Reading a minibinder's interface, swap by swap

An arginine stands out on one strand of the target, offering a binder both a charged tip and a long, greasy stem. The target is a cupin domain-containing protein from Rhizobiaceae, annotated as (S)-ureidoglycine aminohydrolase. All structures and binding effects here come from computation, not experiment.

Target sequence: MSLLIKFDQSKLGTPVTRKCDPEKLVEGDPTYSTWAFEDARNGEVITGIWEATPGSNHSIKGEKFEFCHLLEGVIELTEQGQEPRIFRKGDSFMMKPGYVGIWKTIETVRKIYVIVG

The starting minibinder, 93 residues long: QLLELELYDKNGVTMKVEKIGDDKFKVIFQKGKYRTEAEVNIKNASPEQRRLAFRQLLNLYRNVAKTEDEGEESEEAEIDFKSLDELYDFLFQ

Computed backbone of the complex, before any changes:
């Protein structure tokens, strides 16, 4: 198995889909789709492609770190105690351990993610 | 929706599979009050696509397995590979 892995959107299969857990739902009825890619460090690092339809959910990172790169869509992220910020296709950002906020999907969003922890 | 499989592992996680279509399954992980569920469609899935879909189910399992009944989270929950291998074989054999 090669150790060099491309996040190739043209070869995505069927995702694993979920609805928002009721305790995390803020607004709407979003559907989440995940295409898991390779992990590392015995599962401590996970990667993949994720997609969400419009809606809002609580985003609480706890001890985890998450890097995101947006491939499509528009989101509004509101960190607790701060003003909302808009992110769209081509933007990259991270949510550090301890992050608490609201993830609002305005236009169906797709991201590459790397989660550590 | 027909229950096809029910497993209970050493971490206290109940794993259920319900058939909801010809090649479509609902997979449910539960530990105490914490419950998560996902849908997976294996129609025409290649071996690699099946492996990657299962990797996501493993991620969901890990999240549930880390959760204690009183909401306390443990970073050191041990993976029960035997039960997970049974789940894989059922879904993708």
């Amino acid at each position: 198995m090669s150790l060099l892995i491309k996040f190739d959107q043209s070869k995505l299969g069927t995702p694993v889909t979920r609805k928002c857990d009721p305790e995390k739902l803020v607004e709407g009825d979003p559907t989440y789709s995940t295409w898991a890619f390779e992990d590392a460090r015995n599962g401590e690092v996970i990667t993949g492609i994720w997609e969400a339809t419009p809606g809002s959910n609580h985003s609480i990172k706890g001890e985890k770190f998450e890097f995101c790169h947006l491939l499509e869509g528009v989101i509004e992220l509101t960190e607790q105690g701060q003003e909302p910020r808009i992110f769209r296709k081509g933007d990259s950002f991270m949510m550090k351990p301890g992050y608490v906020g609201i993830w609002k999907t305005i236009e169906t969003v797709r991201k590459i993610y790397v989660i550590v922890g | 929706q027909l229950l096809e499989l029910e497993l209970y592992d050493k971490n206290g996680v109940t794993m259920k599979v319900e058939k909801i279509g010809d090649d479509k399954f609902k997979v449910i992980f539960q530990k105490g009050k914490y419950r998560t569920e996902a849908e997976v469609n294996i129609k025409n899935a290649s071996p690699e696509q099946r492996r990657l879909a299962f990797r996501q189910l493993l991620n969901l399992y890990r999240n549930v397995a880390k959760t204690e009944d009183e909401g306390e989270e443990s970073e050191e929950a041990e993976i029960d590979f035997k039960s997970l291998d049974e789940l894989y074989d059922f879904l993708f054999q």

That arginine is the target's Arg18. The binder's fourth strand runs alongside it, while the binder's first helix lies across the target's Val16, Ala36, Phe37 and Glu38. Each trial alters the running best, initially this starting design, and is compared with it.

Is the Glu39Thr variant predicted to bind more tightly than the running best? No; binding is weaker. Binder Glu39, on the fourth strand, makes a backbone-to-backbone hydrogen bond with the target's Thr17. Threonine could make the same bond, so that contact does not explain why the variant has no reliable placement.

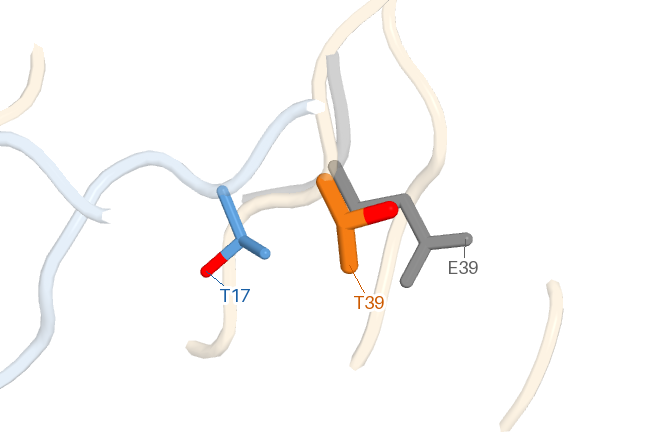
Glu39Thr beside target Thr17, with the old side chain gray, the new one orange and target residues blue. Throughout, dashed lines are the polar contacts of just the one model drawn; the description keeps to bonds found in a majority of the models.

How would you characterise the impact of Glu75Leu on the modelled bound state? It is greatly destabilised. Binder Glu75 sits in a loop with no lasting target contact, yet with leucine there the docking becomes uncertain. The contacts offer no reason.

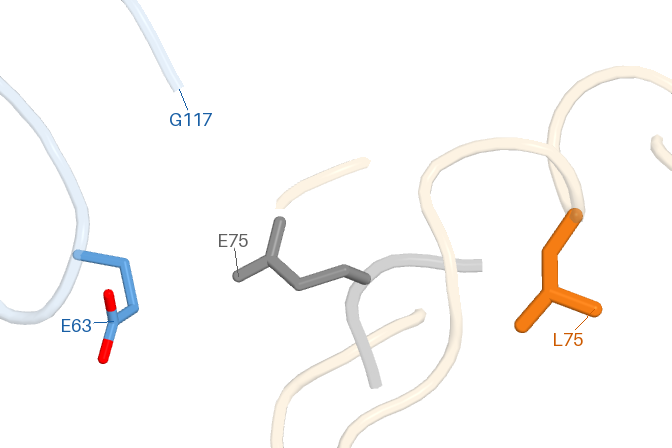
Glu75Leu, laid onto the earlier pose, with target Glu63 and Gly117.

What do Asn41Lys, Arg51Thr, Arg55Phe and Arg62Glu together do to predicted affinity? They reduce it sharply, leaving no dependable pose. Binder Asn41 and Arg62 only graze the target, but on the helix Arg51 forms a salt bridge with target Glu38, and Arg55 with Glu38 and Asp39. Stripping positive charge from opposite this acidic patch may be the cost, though no swap can be singled out.

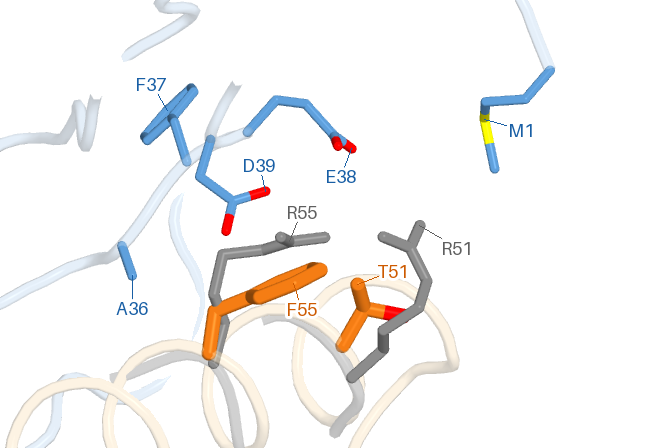
Arg55Phe and Arg51Thr, laid onto the earlier pose, with target Ala36, Phe37, Glu38 and Asp39.

Tighter or looser predicted binding after Leu60Gln? Much looser. Leu60, on the binder's helix, rests against target Arg18, and the variant finds no clear position. A polar amide probably covers the arginine's stem less well than leucine does.

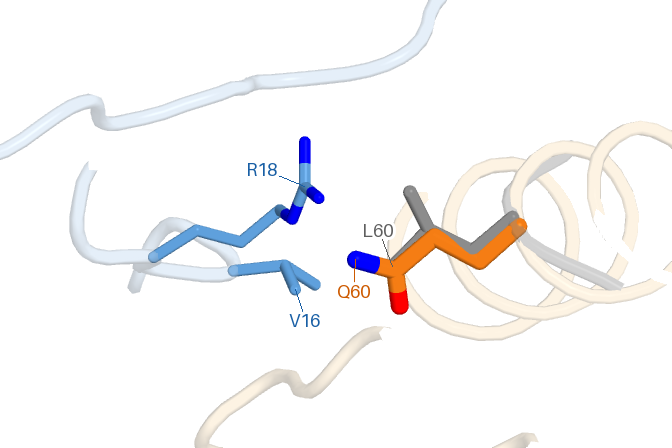
Leu60Gln, laid onto the earlier pose, with target Val16 and Arg18.

Is Glu39Arg deleterious to modelled binding? Yes, severely. The charge on the binder's strand is reversed, and its pairing with target Thr17 can no longer be placed with confidence. As with threonine, the backbone bond alone does not explain the loss.

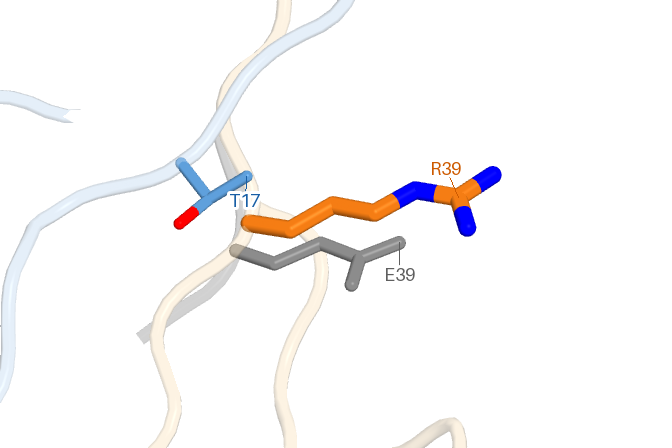
Glu39Arg with target Thr17.

Is the Gln49Trp variant expected to bind more tightly than the running best? No; binding is far weaker. Gln49, early in the binder's helix, lies against Gly13 in a target loop. The variant has no trustworthy pose, perhaps because a rigid indole is too bulky so near the target's backbone.

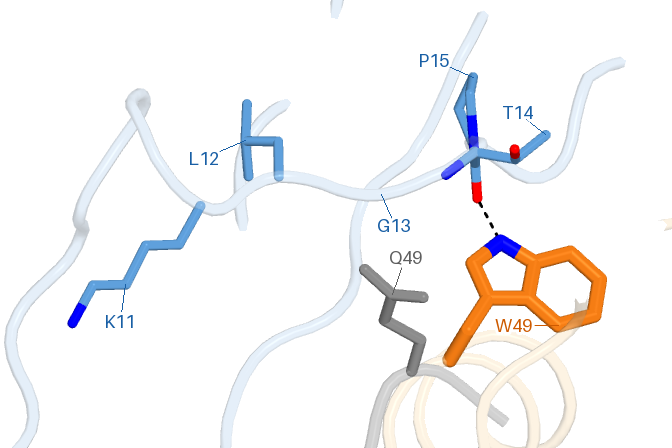
Gln49Trp with the target loop from Lys11 to Pro15.

How do Arg51Gln, Leu57Met, Leu60Phe and Asn63Arg affect the modelled bound state? They destabilise it greatly, and its geometry becomes uncertain. These helix swaps remove the charge facing target Glu38, reshape the leucines against Val16 and Arg18, and replace a hydrogen bond partner of target Lys64 with a like charge. Any of these could contribute.

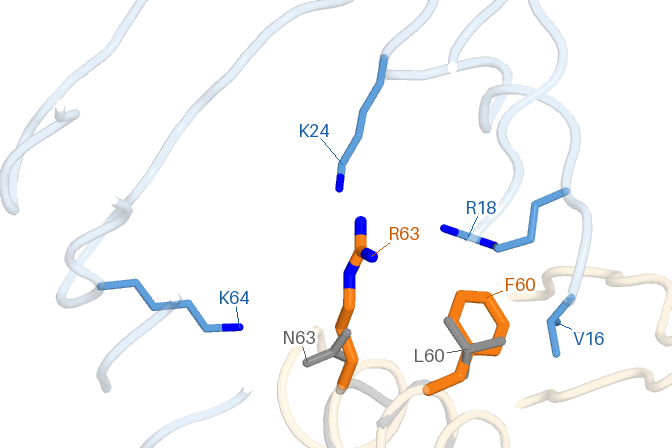
Leu60Phe and Asn63Arg, laid onto the earlier pose, with target Val16, Arg18, Lys24 and Lys64.

What does Ala38Asp do to predicted affinity? It reduces it steeply. The methyl group of binder Ala38, on the strand, nestles against target Arg18. Aspartate might seem a natural partner for arginine, but no convincing complex emerges, suggesting that this spot suits a small nonpolar group better than a charge.

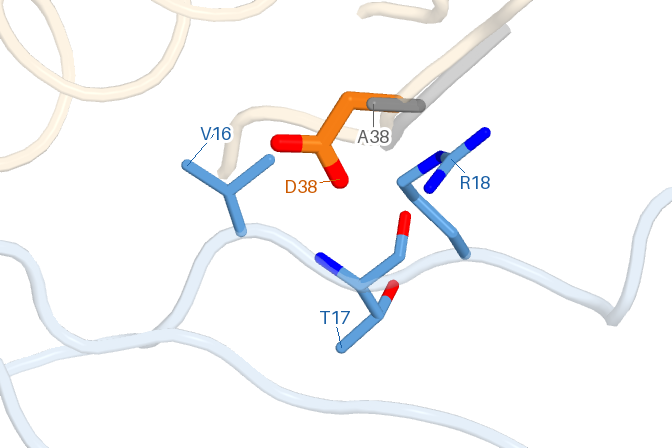
Ala38Asp, laid onto the earlier pose, with target Val16, Thr17 and Arg18.

Tighter or looser in the model after Thr36Tyr? Far looser, with no settled pose. Binder Thr36, on the same strand, hydrogen-bonds to target Arg18. Tyrosine keeps a hydroxyl but holds it at the end of a large ring, which probably fits poorly here.

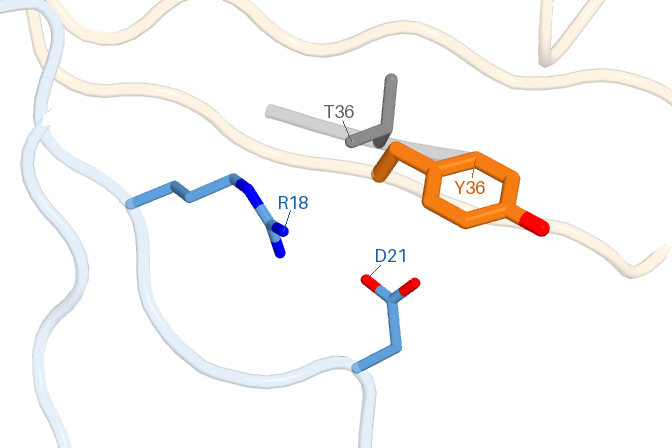
Thr36Tyr with target Arg18 and Asp21.

Is Leu60Asn deleterious to predicted binding? Yes, strongly, and the binder's placement is in doubt. Like glutamine, asparagine puts an amide where leucine met target Arg18. Similar results at both side-chain lengths point to polarity as the likely problem.

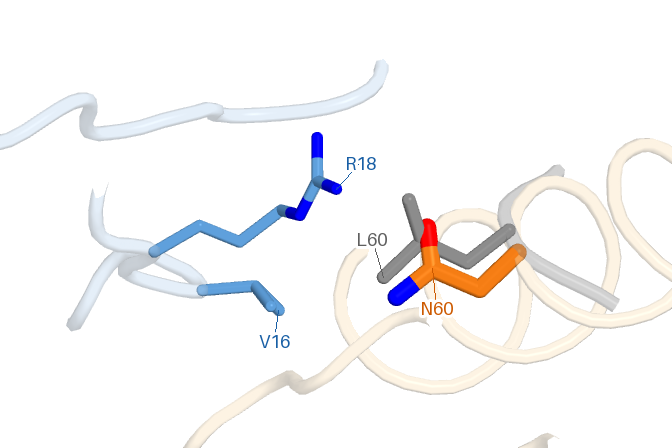
Leu60Asn, laid onto the earlier pose, with target Val16 and Arg18.

Is the Asn59Arg variant predicted to bind more tightly than the running best? Yes, it binds more tightly and becomes the running best. On the binder's helix, Asn59 simply leans on target Ile46. Arginine keeps that contact, reaches Ala36, forms a salt bridge with Asp39, and hydrogen-bonds to Tyr113 and the backbones of Phe37 and Thr47. Its length and hydrogen-bond donors seem well matched to these acceptors. The pose shifts, and binder Arg55 gives up Asp39 while gaining a bond to the target's Ala36 backbone.

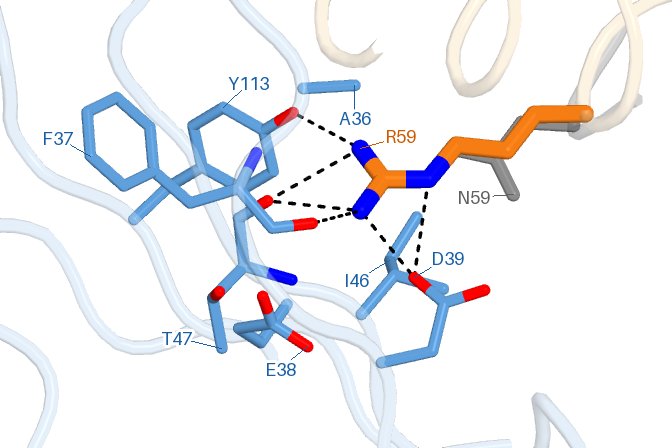
Asn59Arg with target Ala36, Phe37, Asp39, Ile46, Thr47 and Tyr113.

With Arg59 in place, what is the impact of Glu39Thr on the modelled bound state? It is destabilised. Binder Thr39 retains the backbone bond to target Thr17, so the contacts leave the loss unexplained.

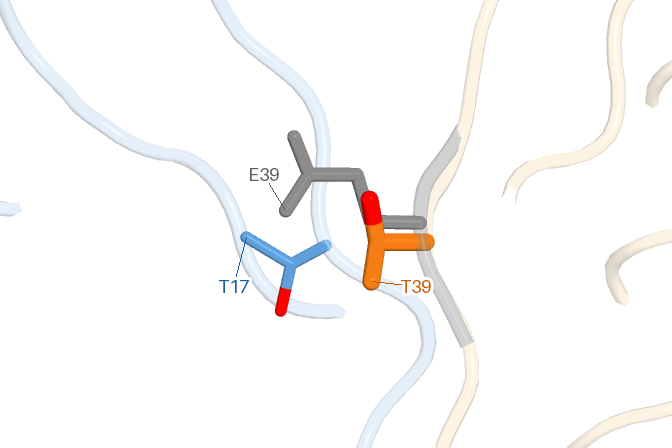
Glu39Thr opposite target Thr17.

What do Leu52Asn, Ala53Ile, Arg55Leu and Gln56Glu do to predicted affinity? They raise it, and all are carried forward. Along the binder's helix, Asn52 trades leucine's contacts with target Trp35 and Phe37 for contact with Ala36 and a bond to its backbone. Ile53 sits against Val16, which alanine only brushed. Leu55 still touches Glu38 but loses arginine's salt bridge and backbone bonds, while Glu56 keeps glutamine's contacts with Val16 and Thr34.

The pose shifts again, and binder Arg59 loses its links to Ala36, Phe37 and Asp39 and nears the like-charged Arg18. Better burial of Val16 may outweigh these losses, but the credit belongs to the set.

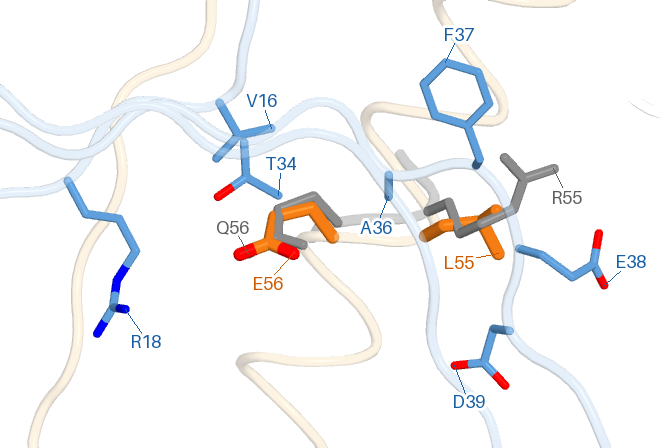
Arg55Leu and Gln56Glu with target Val16, Thr34, Ala36, Phe37 and Glu38.

Tighter or looser predicted binding after Glu37Arg, Asn52His, Glu56Arg and Arg62Gln? Much looser, with no credible pose. Binder Glu37 skims target Arg18 and Glu56 covers neighbouring Val16, so arginines there may be repelled. The set also replaces Asn52, bonded to the target's Ala36 backbone, and Arg62, now salt-bridged to Asp39. These effects cannot be separated.

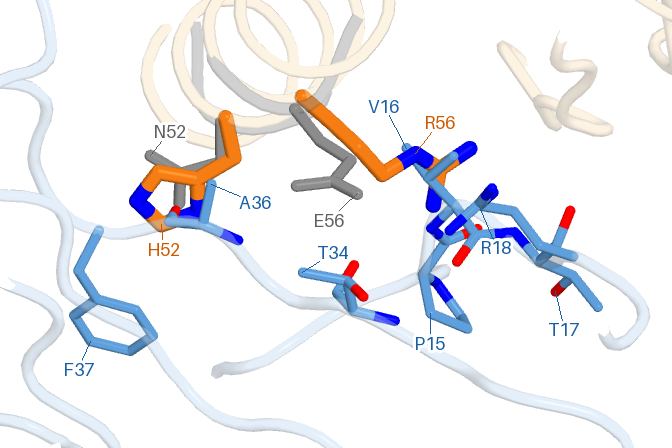
Glu56Arg and Asn52His, laid onto the earlier pose, with target Val16, Arg18, Thr34, Ala36 and Phe37.

Is Glu75Asn deleterious to modelled binding? No, it is about neutral, and the running best stands. In this pose the binder's loop glutamate lies near the like-charged target Glu63, whereas asparagine makes no persistent contact. Relieving that apparent repulsion seems to be worth little.

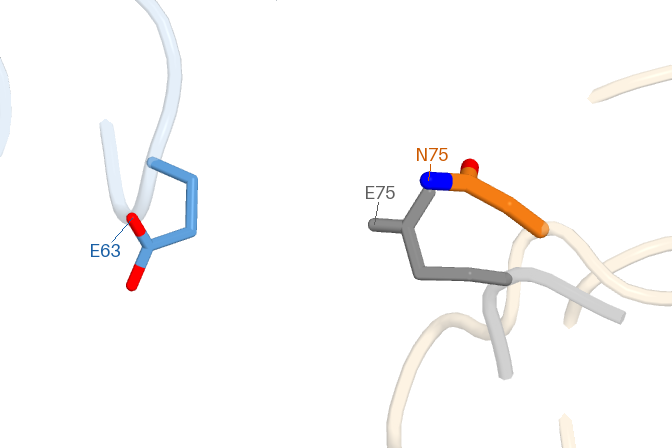
Glu75Asn with target Glu63.

Is the Ala45Leu variant expected to bind more tightly than the running best? Yes, and it takes over that role. Ala45, in a binder loop, has no regular target contact, and leucine only just reaches target Thr14, so the gain may be indirect. Binder Gln49 now bonds to the target's Lys11 backbone, Leu55 meets Ala36, and Arg59 regains the Phe37 backbone and moves clear of Arg18. In exchange, binder Thr36 loses its hydrogen bond to Arg18, and Arg51 its bond to the Phe37 backbone.

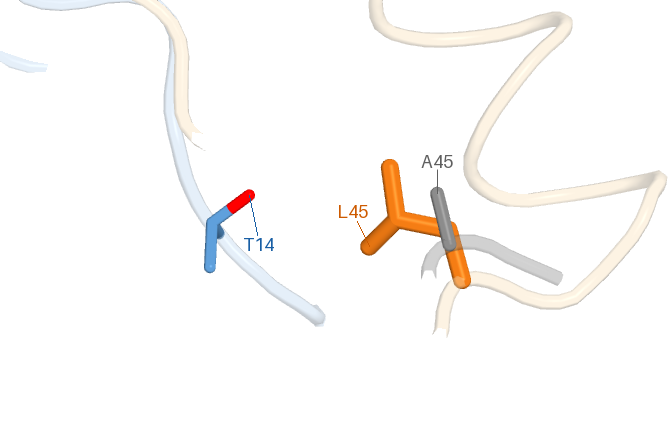
Ala45Leu with target Thr14.

How would you characterise the impact of Val40Ala, Leu45Ile, Glu56Gln and Leu57Arg on the modelled bound state? It is greatly destabilised, and the docking is unresolved. Binder Val40 and Glu56 flank target Val16, Leu57 lies at its fringe, and Leu45 is near Thr14. Shrinking the valine and putting a charge at 57 could spoil this greasy cluster, though neither swap is tested alone.

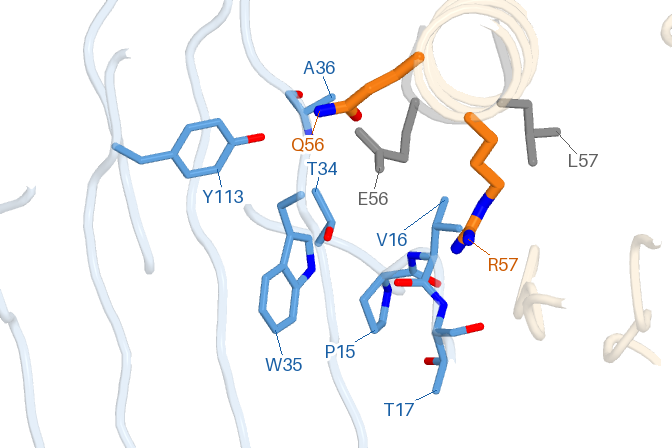
Glu56Gln and Leu57Arg, laid onto the earlier pose, with target Val16, Thr34, Ala36 and Tyr113.

What does Glu39Thr do to predicted affinity on this background? It leaves it essentially alone, and the swap is not kept. The backbone bond to target Thr17 persists, and binder Arg62 picks up a salt bridge with Asp39. A swap's effect can evidently depend on the design around it.

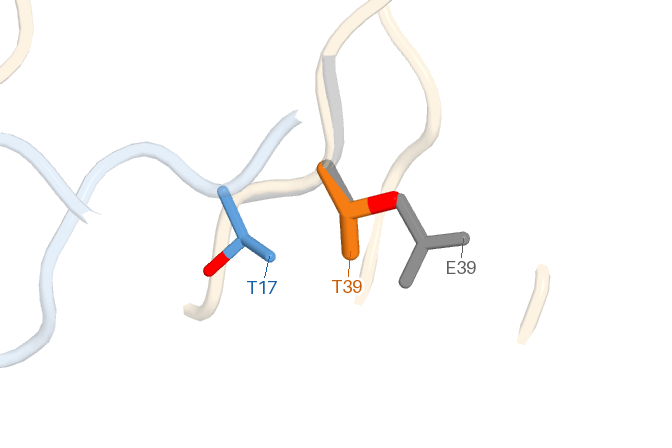
Glu39Thr across from target Thr17.

The overall best carries Ala45Leu, Leu52Asn, Ala53Ile, Arg55Leu, Gln56Glu and Asn59Arg. It is predicted to bind far better than the starting design, with a confidently modelled interface.

Final sequence: QLLELELYDKNGVTMKVEKIGDDKFKVIFQKGKYRTEAEVNIKNLSPEQRRNIFLELLRLYRNVAKTEDEGEESEEAEIDFKSLDELYDFLFQ

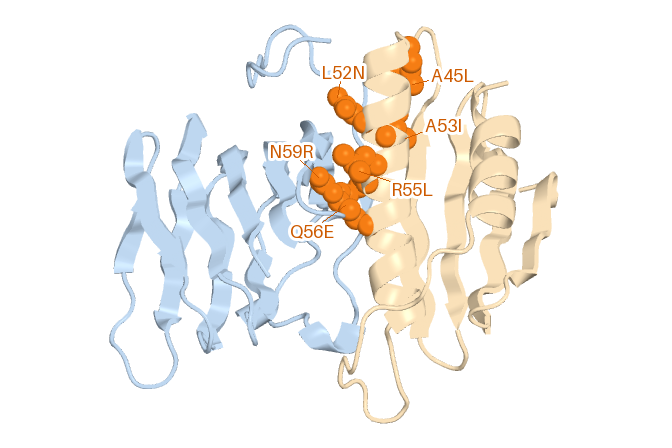
The whole final complex, with the target pale blue, the binder pale orange and side chains that differ from the start as orange spheres.

For this target, the predictions favor a strand paired with its Thr17 through the backbone of binder position 39, where neither threonine nor arginine improves on glutamate. They favor nonpolar cover for target Val16, from binder Val40 and Ile53 with Glu56 alongside, and for target Arg18, from Ala38 and Leu60. On the helix, they favor a long hydrogen-bond donor, Arg59, reaching the target's Tyr113 and the backbones of Phe37 and Thr47. Binder Arg51 answers target Glu38, while Asn52 and Leu55 cover Ala36, though these positions are changed only in groups. By the target's loop, the preferred residues are Leu45 and Gln49.

The predictions argue against large aromatic rings at binder positions 36 and 49, aspartate at 38, polar amides at 60 and leucine at 75. More tentatively, they discourage adding positive charge near the target's Val16 and Arg18.